Interviewer: The target is the prophage repressor CohE from Escherichia coli: MKTIHDIRRSNARKLRDGVGGNSSFATMIDREPTQTSRFMGDGATKNIGDSMARHIEKCFDLPVGWLDQEHQTTNITKKPDVSITNKQITLVPVISWVQAGAWKEVGYSEVDLSTAETYPCPVPCGEMTYILRVIGDSMIDEYRPGDMIFVDPEVPACHGDDVIALMHDTGETTFKRLIEDGTQRYLKALNPNWPEPYIKINGNCSIIGTVIFSGKPRRYKIKA

The starting minibinder is: GKEDEEFLIYLYRLFQKLVRMVQRSPNEELKKNLTETLSLQAEAQAKGEEYTAEDFANEVYEKGQIKKKQKILLKVGFNLFNKLFFKKSR

Here is the predicted structure of the unmutated complex.
């Protein structure tokens, strides 16, 4: 039978191993390594009290009480909550600009996941997030053709965000910056040489996704 | 094992939150450097001549822009990101 102190020590050791050892763990919780070794080192002689348990949780951005619970797959038979589904790393598919236009309606039904190019997202993202490869010059020099943009259709766009918008009259998708000026909203092309750099938003389009991260293809450099 | 993998995913979530916090920083140079360091095609990074997330984390820490614990999270998270990225690209 495990006591609360056995559970706390086991969990603290998991955190220690995850960050690379006692010295890193001590740094994570703003303590000295000799102090932390005494309560969770291999020959630990001290229990983790309530105050220290709450401190560890805060420092690791864990929910209150996390250290006091067993964290294993044995809880799979219980009713799952949203936090359990967020413990997986989402692999995000690269899709076409045509697919992006209908993504909320059809989403993954338009993607052959056995052959799809996918990448992990380096920021928190929703499960409907997708990647587009930039085409054209409308958003140069911030975005160049071939760049990858991670787009989350569930993130509301704000002033200064880069967005995917669906133009209602043509059915085409476009990549622009959202500008809010007083009561007016505009889609802005970042390219200073773009023929029509501003499009006023007046029922003519819908913002269908917000860019949450972008990456540039890395050029491999051979060591001389 | 399986329990270790789930915990590393949890640490990866902390890394994602840190990247988002840097992303929301008013420091545009920091944001651009972060994007370049977290390249989507990092196949060659293990060969040692390129600017890495570890180099970035060390530079940001030395400039006083992050704390020591955030430096640790960047290094751990970058290693997990690269492991996942290399798995998919093969």
């Amino acid at each position: 039978m495990k006591t609360i102190h056995d559970i706390r020590r086991s969990n603290a050791r998991k955190l220690r191993d995850g960050v690379g050892g006692n010295s890193s763990f001590a740094t994570m919780i703003d303590r000295e390594p000799t102090q932390t070794s005494r309560f969770m080192g291999d020959g630990a002689t001290k229990n983790i009290g309530d105050s220290m348990a709450r401190h560890i949780e805060k420092c690791f951005d864990l929910p209150v009480g996390w250290l006091d619970q067993e964290h294993q797959t044995t809880n799979i038979t219980k009713k799952p909550d949203v936090s359990i589904t967020n413990k997986q790393i989402t692999l995000v598919p690269v899709i076409s600009w045509v697919q992006a236009g209908a993504w909320k309606e059809v989403g993954y039904s338009e993607v052959d996941l056995s052959t799809a190019e996918t990448y992990p997202c380096p920021v928190p993202c929703g499960e409907m997030t997708y990647i587009l490869r930039v085409i054209g010059d409308s958003m140069i020099d911030e975005y160049r053709p071939g760049d990858m943009i991670f787009v989350d259709p569930e993130v509301p766009a704000c002033h200064g965000d880069d967005v995917i918008a669906l133009m209602h009259d043509t059915g085409e998708t476009t990549f622009k910056r959202l500008i809010e000026d007083g009561t007016q909203r505009y889609l802005k092309a970042l390219n200073p040489n773009w023929p029509e750099p501003y499009i006023k938003i007046n029922g003519n389009c819908s913002i269908i996704g917000t860019v949450i991260f972008s990456g540039k293809p890395r050029r491999y450099k051979i060591k001389a | 094992g399986k329990e270790d993998e789930e915990f590393l995913i949890y640490l990866y979530r902390l890394f994602q939150k840190l990247v988002r916090m840097v992303q929301r920083s008013p420091n545009e140079e920091l944001k651009k450097n972060l994007t370049e360091t977290l390249s989507l095609q990092a196949e060659a990074q293990a060969k040692g001549e390129e600017y890495t997330a570890e180099d970035f984390a060390n530079e940001v820490y030395e400039k006083g822009q992050i704390k020591k614990k955030q430096k640790i999270l960047l290094k751990v998270g970058f290693n997990l990101f690269n492991k996942l990225f290399f798995k998919k690209s093969r």

Designer: All structures and outcomes here come from computation, not from experiment.

Interviewer: The first round is L14M, in the binder's first helix, where the leucine grazes target F60 and D61. Is the variant a stronger binder than the starting design?

Designer: No, it is predicted to be weaker, so the starting design remains the parent, the one we build on. The variant has no reliable modelled pose, which leaves the loss unexplained.

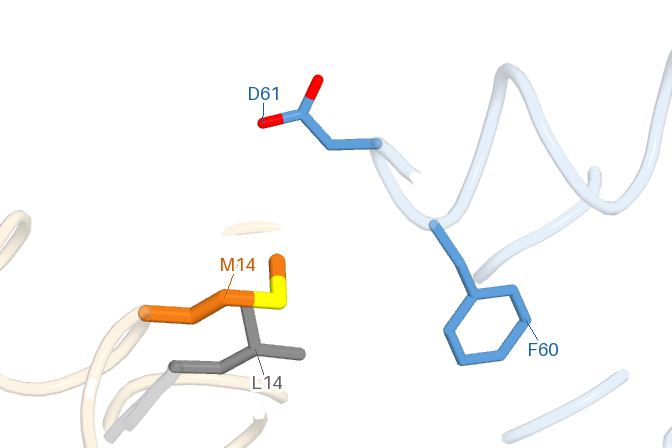
L14M beside target F60 and D61, with the old side chain gray, the new one orange and target residues blue. In every panel, a dashed line is a polar contact in that particular model; the text counts only contacts that most of the models share.

Interviewer: Binder I9, in the same helix, rests against target Q88 and I89. After I9R, does binding go down?

Designer: No, predicted binding stays level, and the parent keeps isoleucine. The complex is too uncertain to say where the arginine goes.

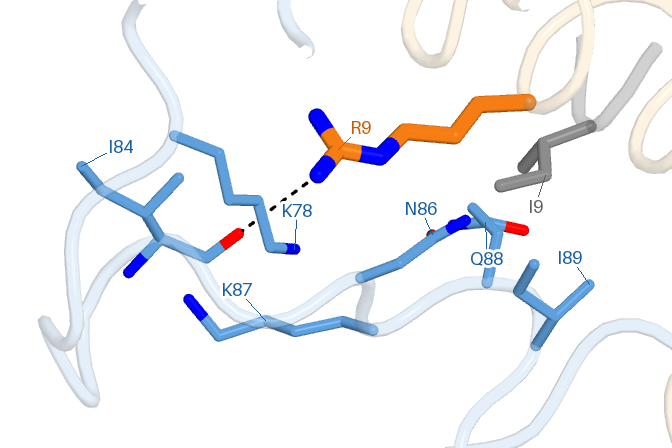
I9R with nearby target residues, including K87, Q88 and I89.

Interviewer: Also in helix 1, Q23 hydrogen-bonds to the backbone of target I212. Does Q23W reduce the binder's hold?

Designer: No, the predicted hold becomes firmer, and this is the new parent. Tryptophan keeps that bond and lies against target I212, F213 and S214. The binder shifts, adding contacts that include its T35 against target F213. The large ring probably helps by covering nonpolar surface while still offering a hydrogen-bond donor.

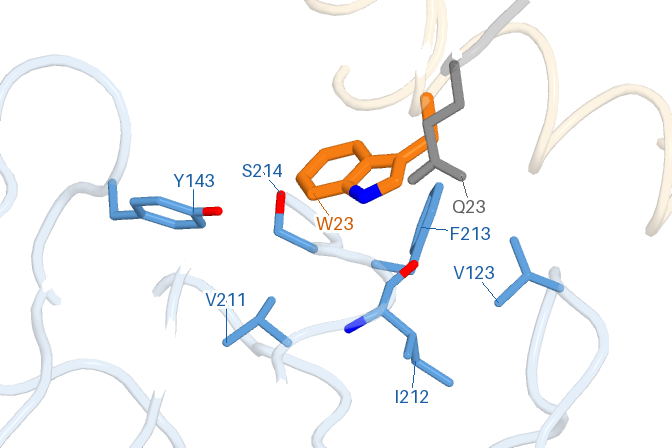
Q23W with target residues including I212, F213 and S214.

Interviewer: Binder Y51, in a loop, just brushes target R218. If the parent acquires Y51D, which way does binding move?

Designer: Probably nowhere; the prediction is flat, and the parent stays. Aspartate could in principle pair with arginine, but it finds no steady partner, and the shifted pose trades contacts elsewhere.

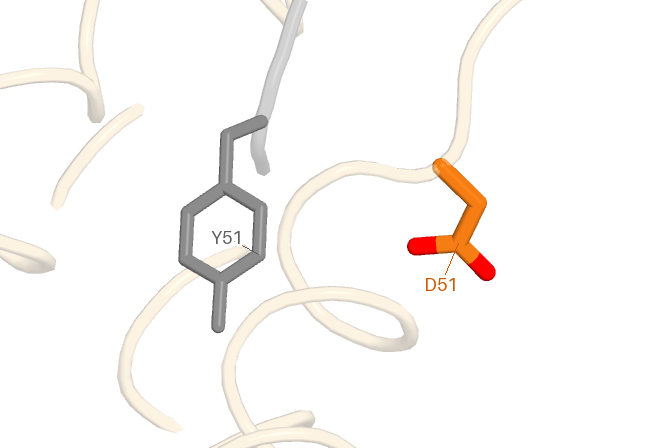
Y51D, with the old binder laid onto the new pose and no target residue near enough to draw.

Interviewer: In binder helix 4, K69 leans on target M28 and hydrogen-bonds to the backbone of C59. Does K69V make a stronger binder?

Designer: No, a weaker one by prediction, so lysine stays. No dependable pose emerges, but valine is short and its side chain cannot donate that hydrogen bond, which may account for the loss.

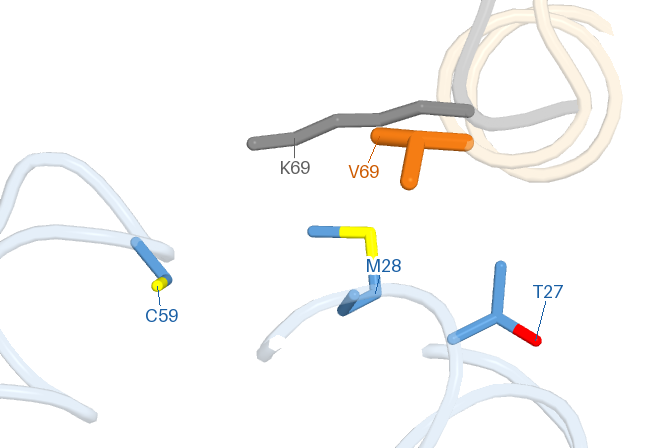
K69V beside target T27, M28 and C59.

Interviewer: Back at binder Y51 and its light touch on target R218, does binding drop with Y51F?

Designer: No, it is computed to stay level, and the substitution is set aside. Phenylalanine settles against target K221, while contacts elsewhere come and go as the pose shifts.

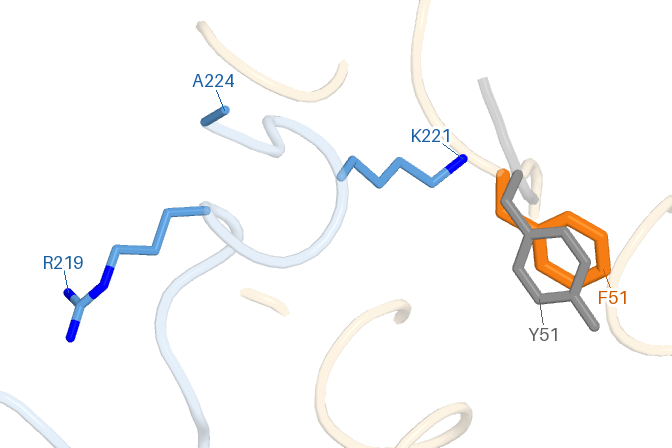
Y51F near target R219, K221 and A224.

Interviewer: Next is Y12H/E50D. In helix 1, Y12 touches target I89 and hydrogen-bonds to the backbone of C121; binder loop residue E50 skims target R218 and K221. Does the pair loosen the hold?

Designer: Yes, the predicted hold is reduced, and neither is kept. Histidine still meets I89 but loses the C121 bond, and aspartate has no lasting contact. Histidine's shorter reach is a plausible cause, though the two effects cannot be separated.

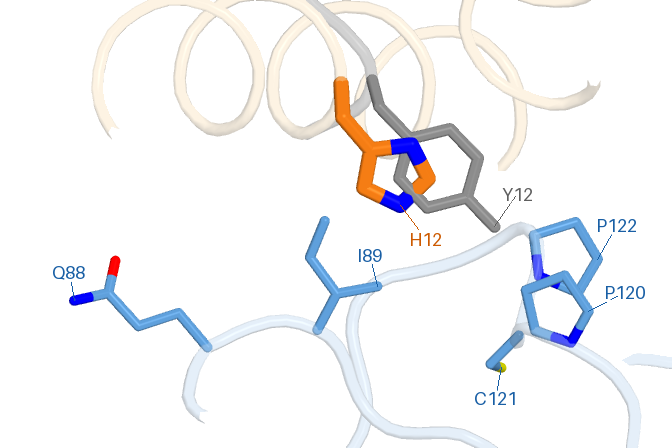
Y12H with target residues including I89 and C121.

Interviewer: Binder K88, in helix 4, has no steady target contact in this parent. Which direction would K88L take binding?

Designer: Slightly upward, the prediction says, and it joins the parent. Leucine nestles against target V82 and L91, nonpolar side chains that probably suit it better than they suit a charged lysine.

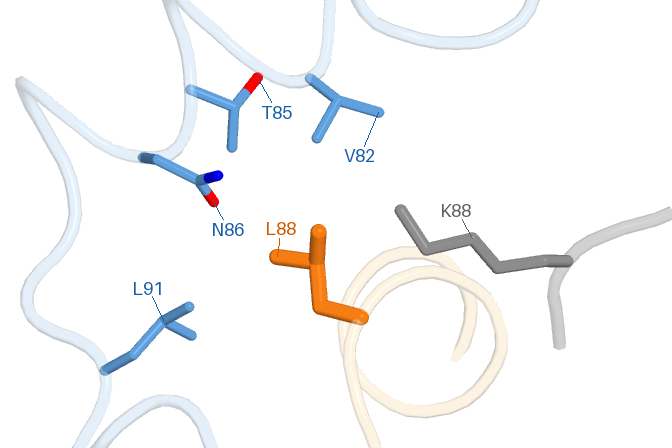
K88L near target V82 and L91, with the old binder laid onto the new pose.

Interviewer: Binder loop residue E49 also lacks a steady partner. Is the E49Y variant stronger than the parent?

Designer: No, it is predicted to be equivalent and is not carried forward. The pose shifts, but tyrosine only grazes target R218, apparently too little to matter.

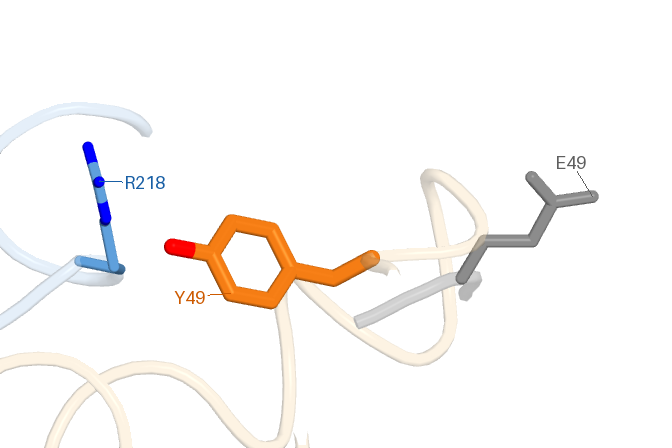
E49Y beside target R218.

Interviewer: Now E5I/L84N. Binder E5, in the opening loop, lightly touches target T74, I84, T85 and Q88. Binder L84, in helix 4, sits against target I89. Does binding fall?

Designer: Yes, predicted binding falls, and both are discarded. There is no trustworthy pose to inspect. Polar asparagine may spoil the nonpolar contact with I89, but either substitution could be responsible.

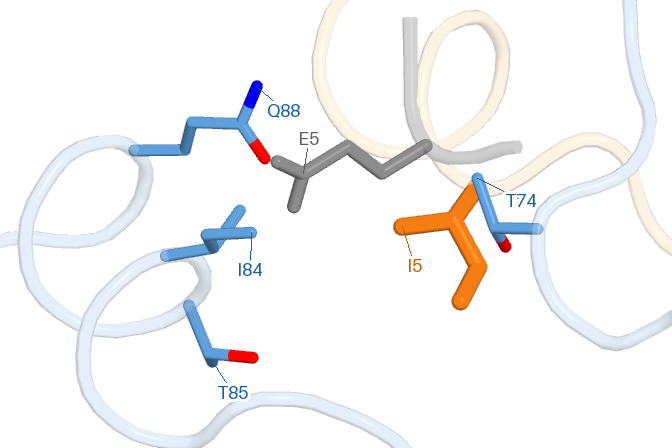
E5I near target T74, I84, T85 and Q88.

Interviewer: In helix 2, binder T35 contacts target F213, S214 and K216, sharing a backbone hydrogen bond with the last. Binder L88 rests on target V82 and L91. Does T35N/L88A weaken the hold?

Designer: No, the modelled hold is about the same, so the parent stands. In a shifted pose, asparagine bonds to the backbones of S214 and K216, while alanine scarcely reaches target L91 and T118. A gain might offset a loss, or both effects might be small.

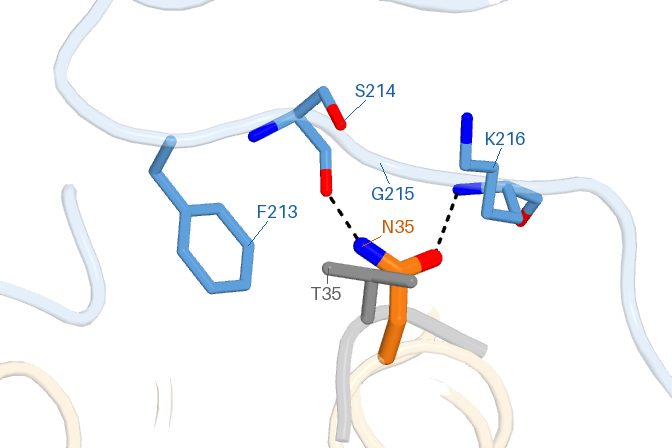
T35N beside target F213, S214, G215 and K216.

Interviewer: Suppose Y51F is made in this parent, which now carries L88 and whose Y51 still brushes target R218. Where does binding go?

Designer: Again the prediction is flat, and tyrosine stays. Phenylalanine lies against target Y220 and K221, and its backbone bonds to K221, but the binder shifts and loses contacts with target G18 and M148. New local contacts need not improve the whole interface.

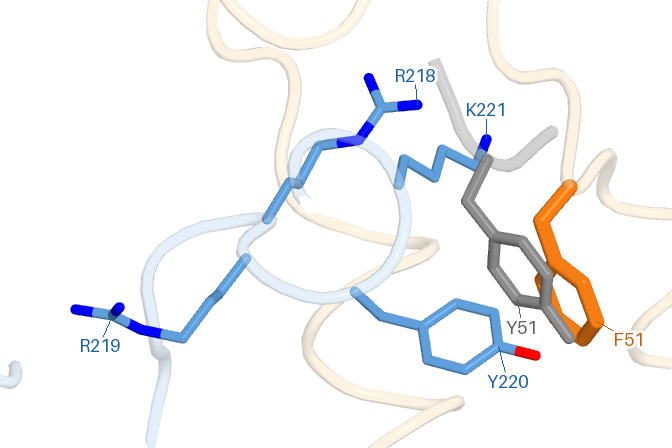
Y51F beside target R218, R219, Y220 and K221.

Interviewer: Binder R13, in helix 1, hydrogen-bonds to the backbone of target Q88. Is R13T stronger?

Designer: No, it is computed to be equivalent, and arginine is retained. Threonine hardly reaches Q88, while the binder's N-terminus gains backbone bonds to target T74. The arginine's bond seems dispensable, or is compensated in the shifted pose.

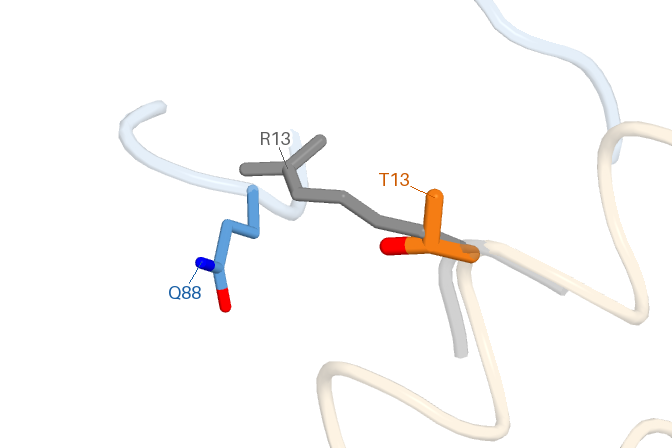
R13T beside target Q88.

Interviewer: Returning to binder T35, against target F213, S214 and K216, does binding decline after T35R?

Designer: No, it is expected to stay level, so the parent is unchanged. Arginine forms a salt bridge with target E142 and a hydrogen bond to S214, but gives up F213 and brings its positive charge close to K216. These effects may cancel.

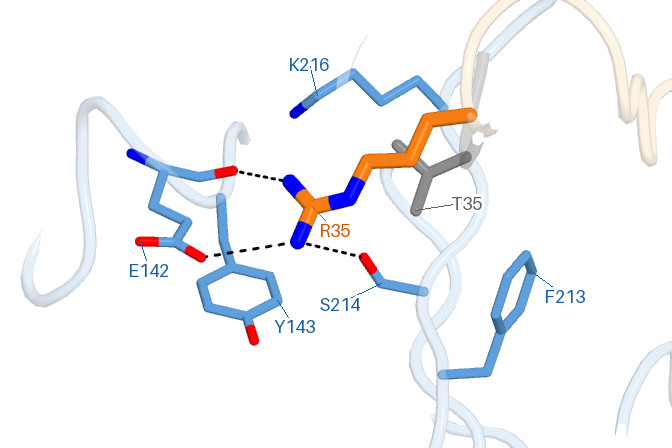
T35R with target residues including E142, S214 and K216.

Interviewer: Binder W23 covers target I212, F213 and S214 and bonds to the I212 backbone. Does the reversal W23Q reduce the hold?

Designer: Yes, the predicted hold is greatly reduced, and tryptophan stays. The variant cannot be placed with confidence, which suggests that this parent relies on the ring as an anchor.

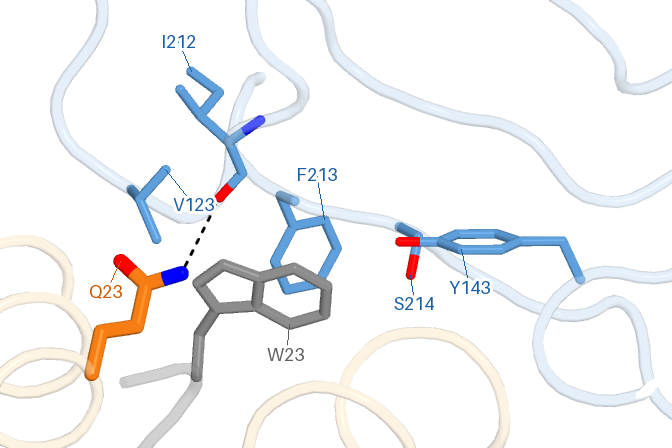
W23Q with target residues including I212, F213 and S214.

Interviewer: Neither Q45 in binder helix 2 nor L80 in helix 4 keeps steady contact with the target. Which way would Q45A/L80I move binding?

Designer: Far upward, by prediction, and both enter the parent. Neither new residue makes steady contact either, so their own contacts do not explain it. The pose shifts: binder D4 gains a backbone bond with target T74, binder F7 meets target K14, and binder L11 meets target V19, while some other contacts disappear. The effect may be indirect, through how the helices sit, and neither substitution can take the credit alone.

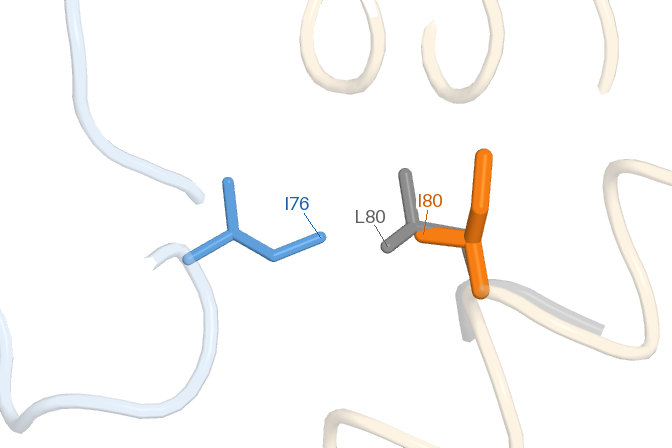
L80I near target I76.

Interviewer: In this parent, W23 lies against target V211, I212 and F213. Is a W23Q variant stronger here?

Designer: No, it is predicted to be equivalent, and the parent keeps tryptophan. Glutamine hydrogen-bonds to the I212 backbone. The same reversal was very costly before, so the repositioned interface probably depends less on this one anchor.

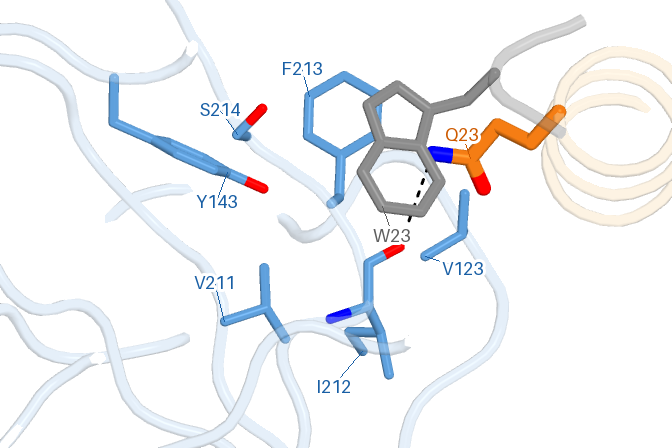
W23Q with target residues including V211, I212 and F213.

Interviewer: Binder L40, in helix 2, now rests against target R218. After L40Y, does binding go down?

Designer: No, predicted binding goes up, and the substitution is kept. Tyrosine only skims R218, so direct contact does not account for the gain. Binder E3 and S39 newly press against target T74 and K216, respectively, which may contribute.

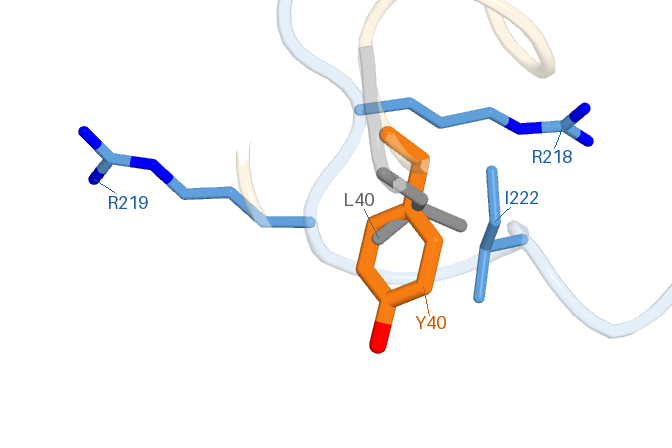
L40Y near target R218, R219 and I222.

Interviewer: Which design comes out best overall?

Designer: The one carrying Q23W/L40Y/Q45A/L80I/K88L, predicted to bind far better than the start, with a confidently modelled interface: GKEDEEFLIYLYRLFQKLVRMVWRSPNEELKKNLTETLSYQAEAAAKGEEYTAEDFANEVYEKGQIKKKQKILLKVGFNIFNKLFFKLSR

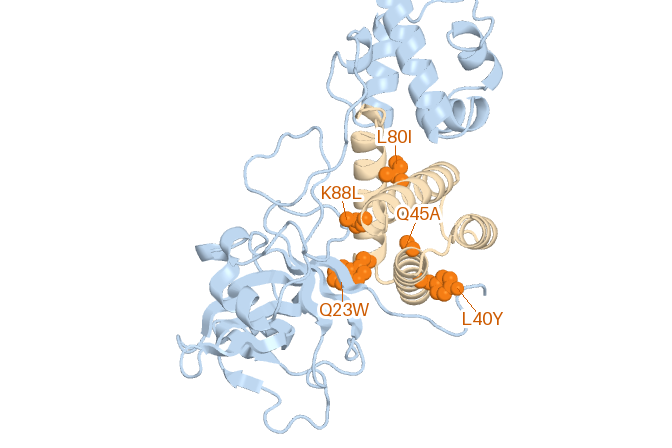
The whole final complex, with the target pale blue, the binder pale orange and side chains that differ from the start as orange spheres.

Interviewer: What does this target want from a binder?

Designer: The predictions favor broad nonpolar contact, supported by hydrogen bonds to the target's backbone. Binder helix 1 carries much of it. Its aromatic F7 sits against target K14, L15, G18 and W66, and its Q16 bonds to the backbones of target C121 and V123, though neither position was varied. Leucine is preferred to methionine at binder position 14, and tyrosine at 12 offers both a ring for target I89 and the reach to bond with C121. Tryptophan at 23 covers the target strand around I212 and F213, with a benefit that depends on the rest of the design.

In binder helix 4, the predictions favor a long, positive lysine at 69, which ends up against target M28 and paired with D30. Nonpolar side chains fit binder positions 72, 73 and 76, facing target V19 and M28, and leucine at binder position 88 helps slightly beside target L91. Tyrosine at 40 and the Q45A/L80I pair are favored too, apparently indirectly.

The predictions argue against L14M, K69V and the pairs Y12H/E50D and E5I/L84N. They show little to gain from the substitutions tried at binder positions 9, 13, 35, 49 and 51, even where a new salt bridge or hydrogen bond appears.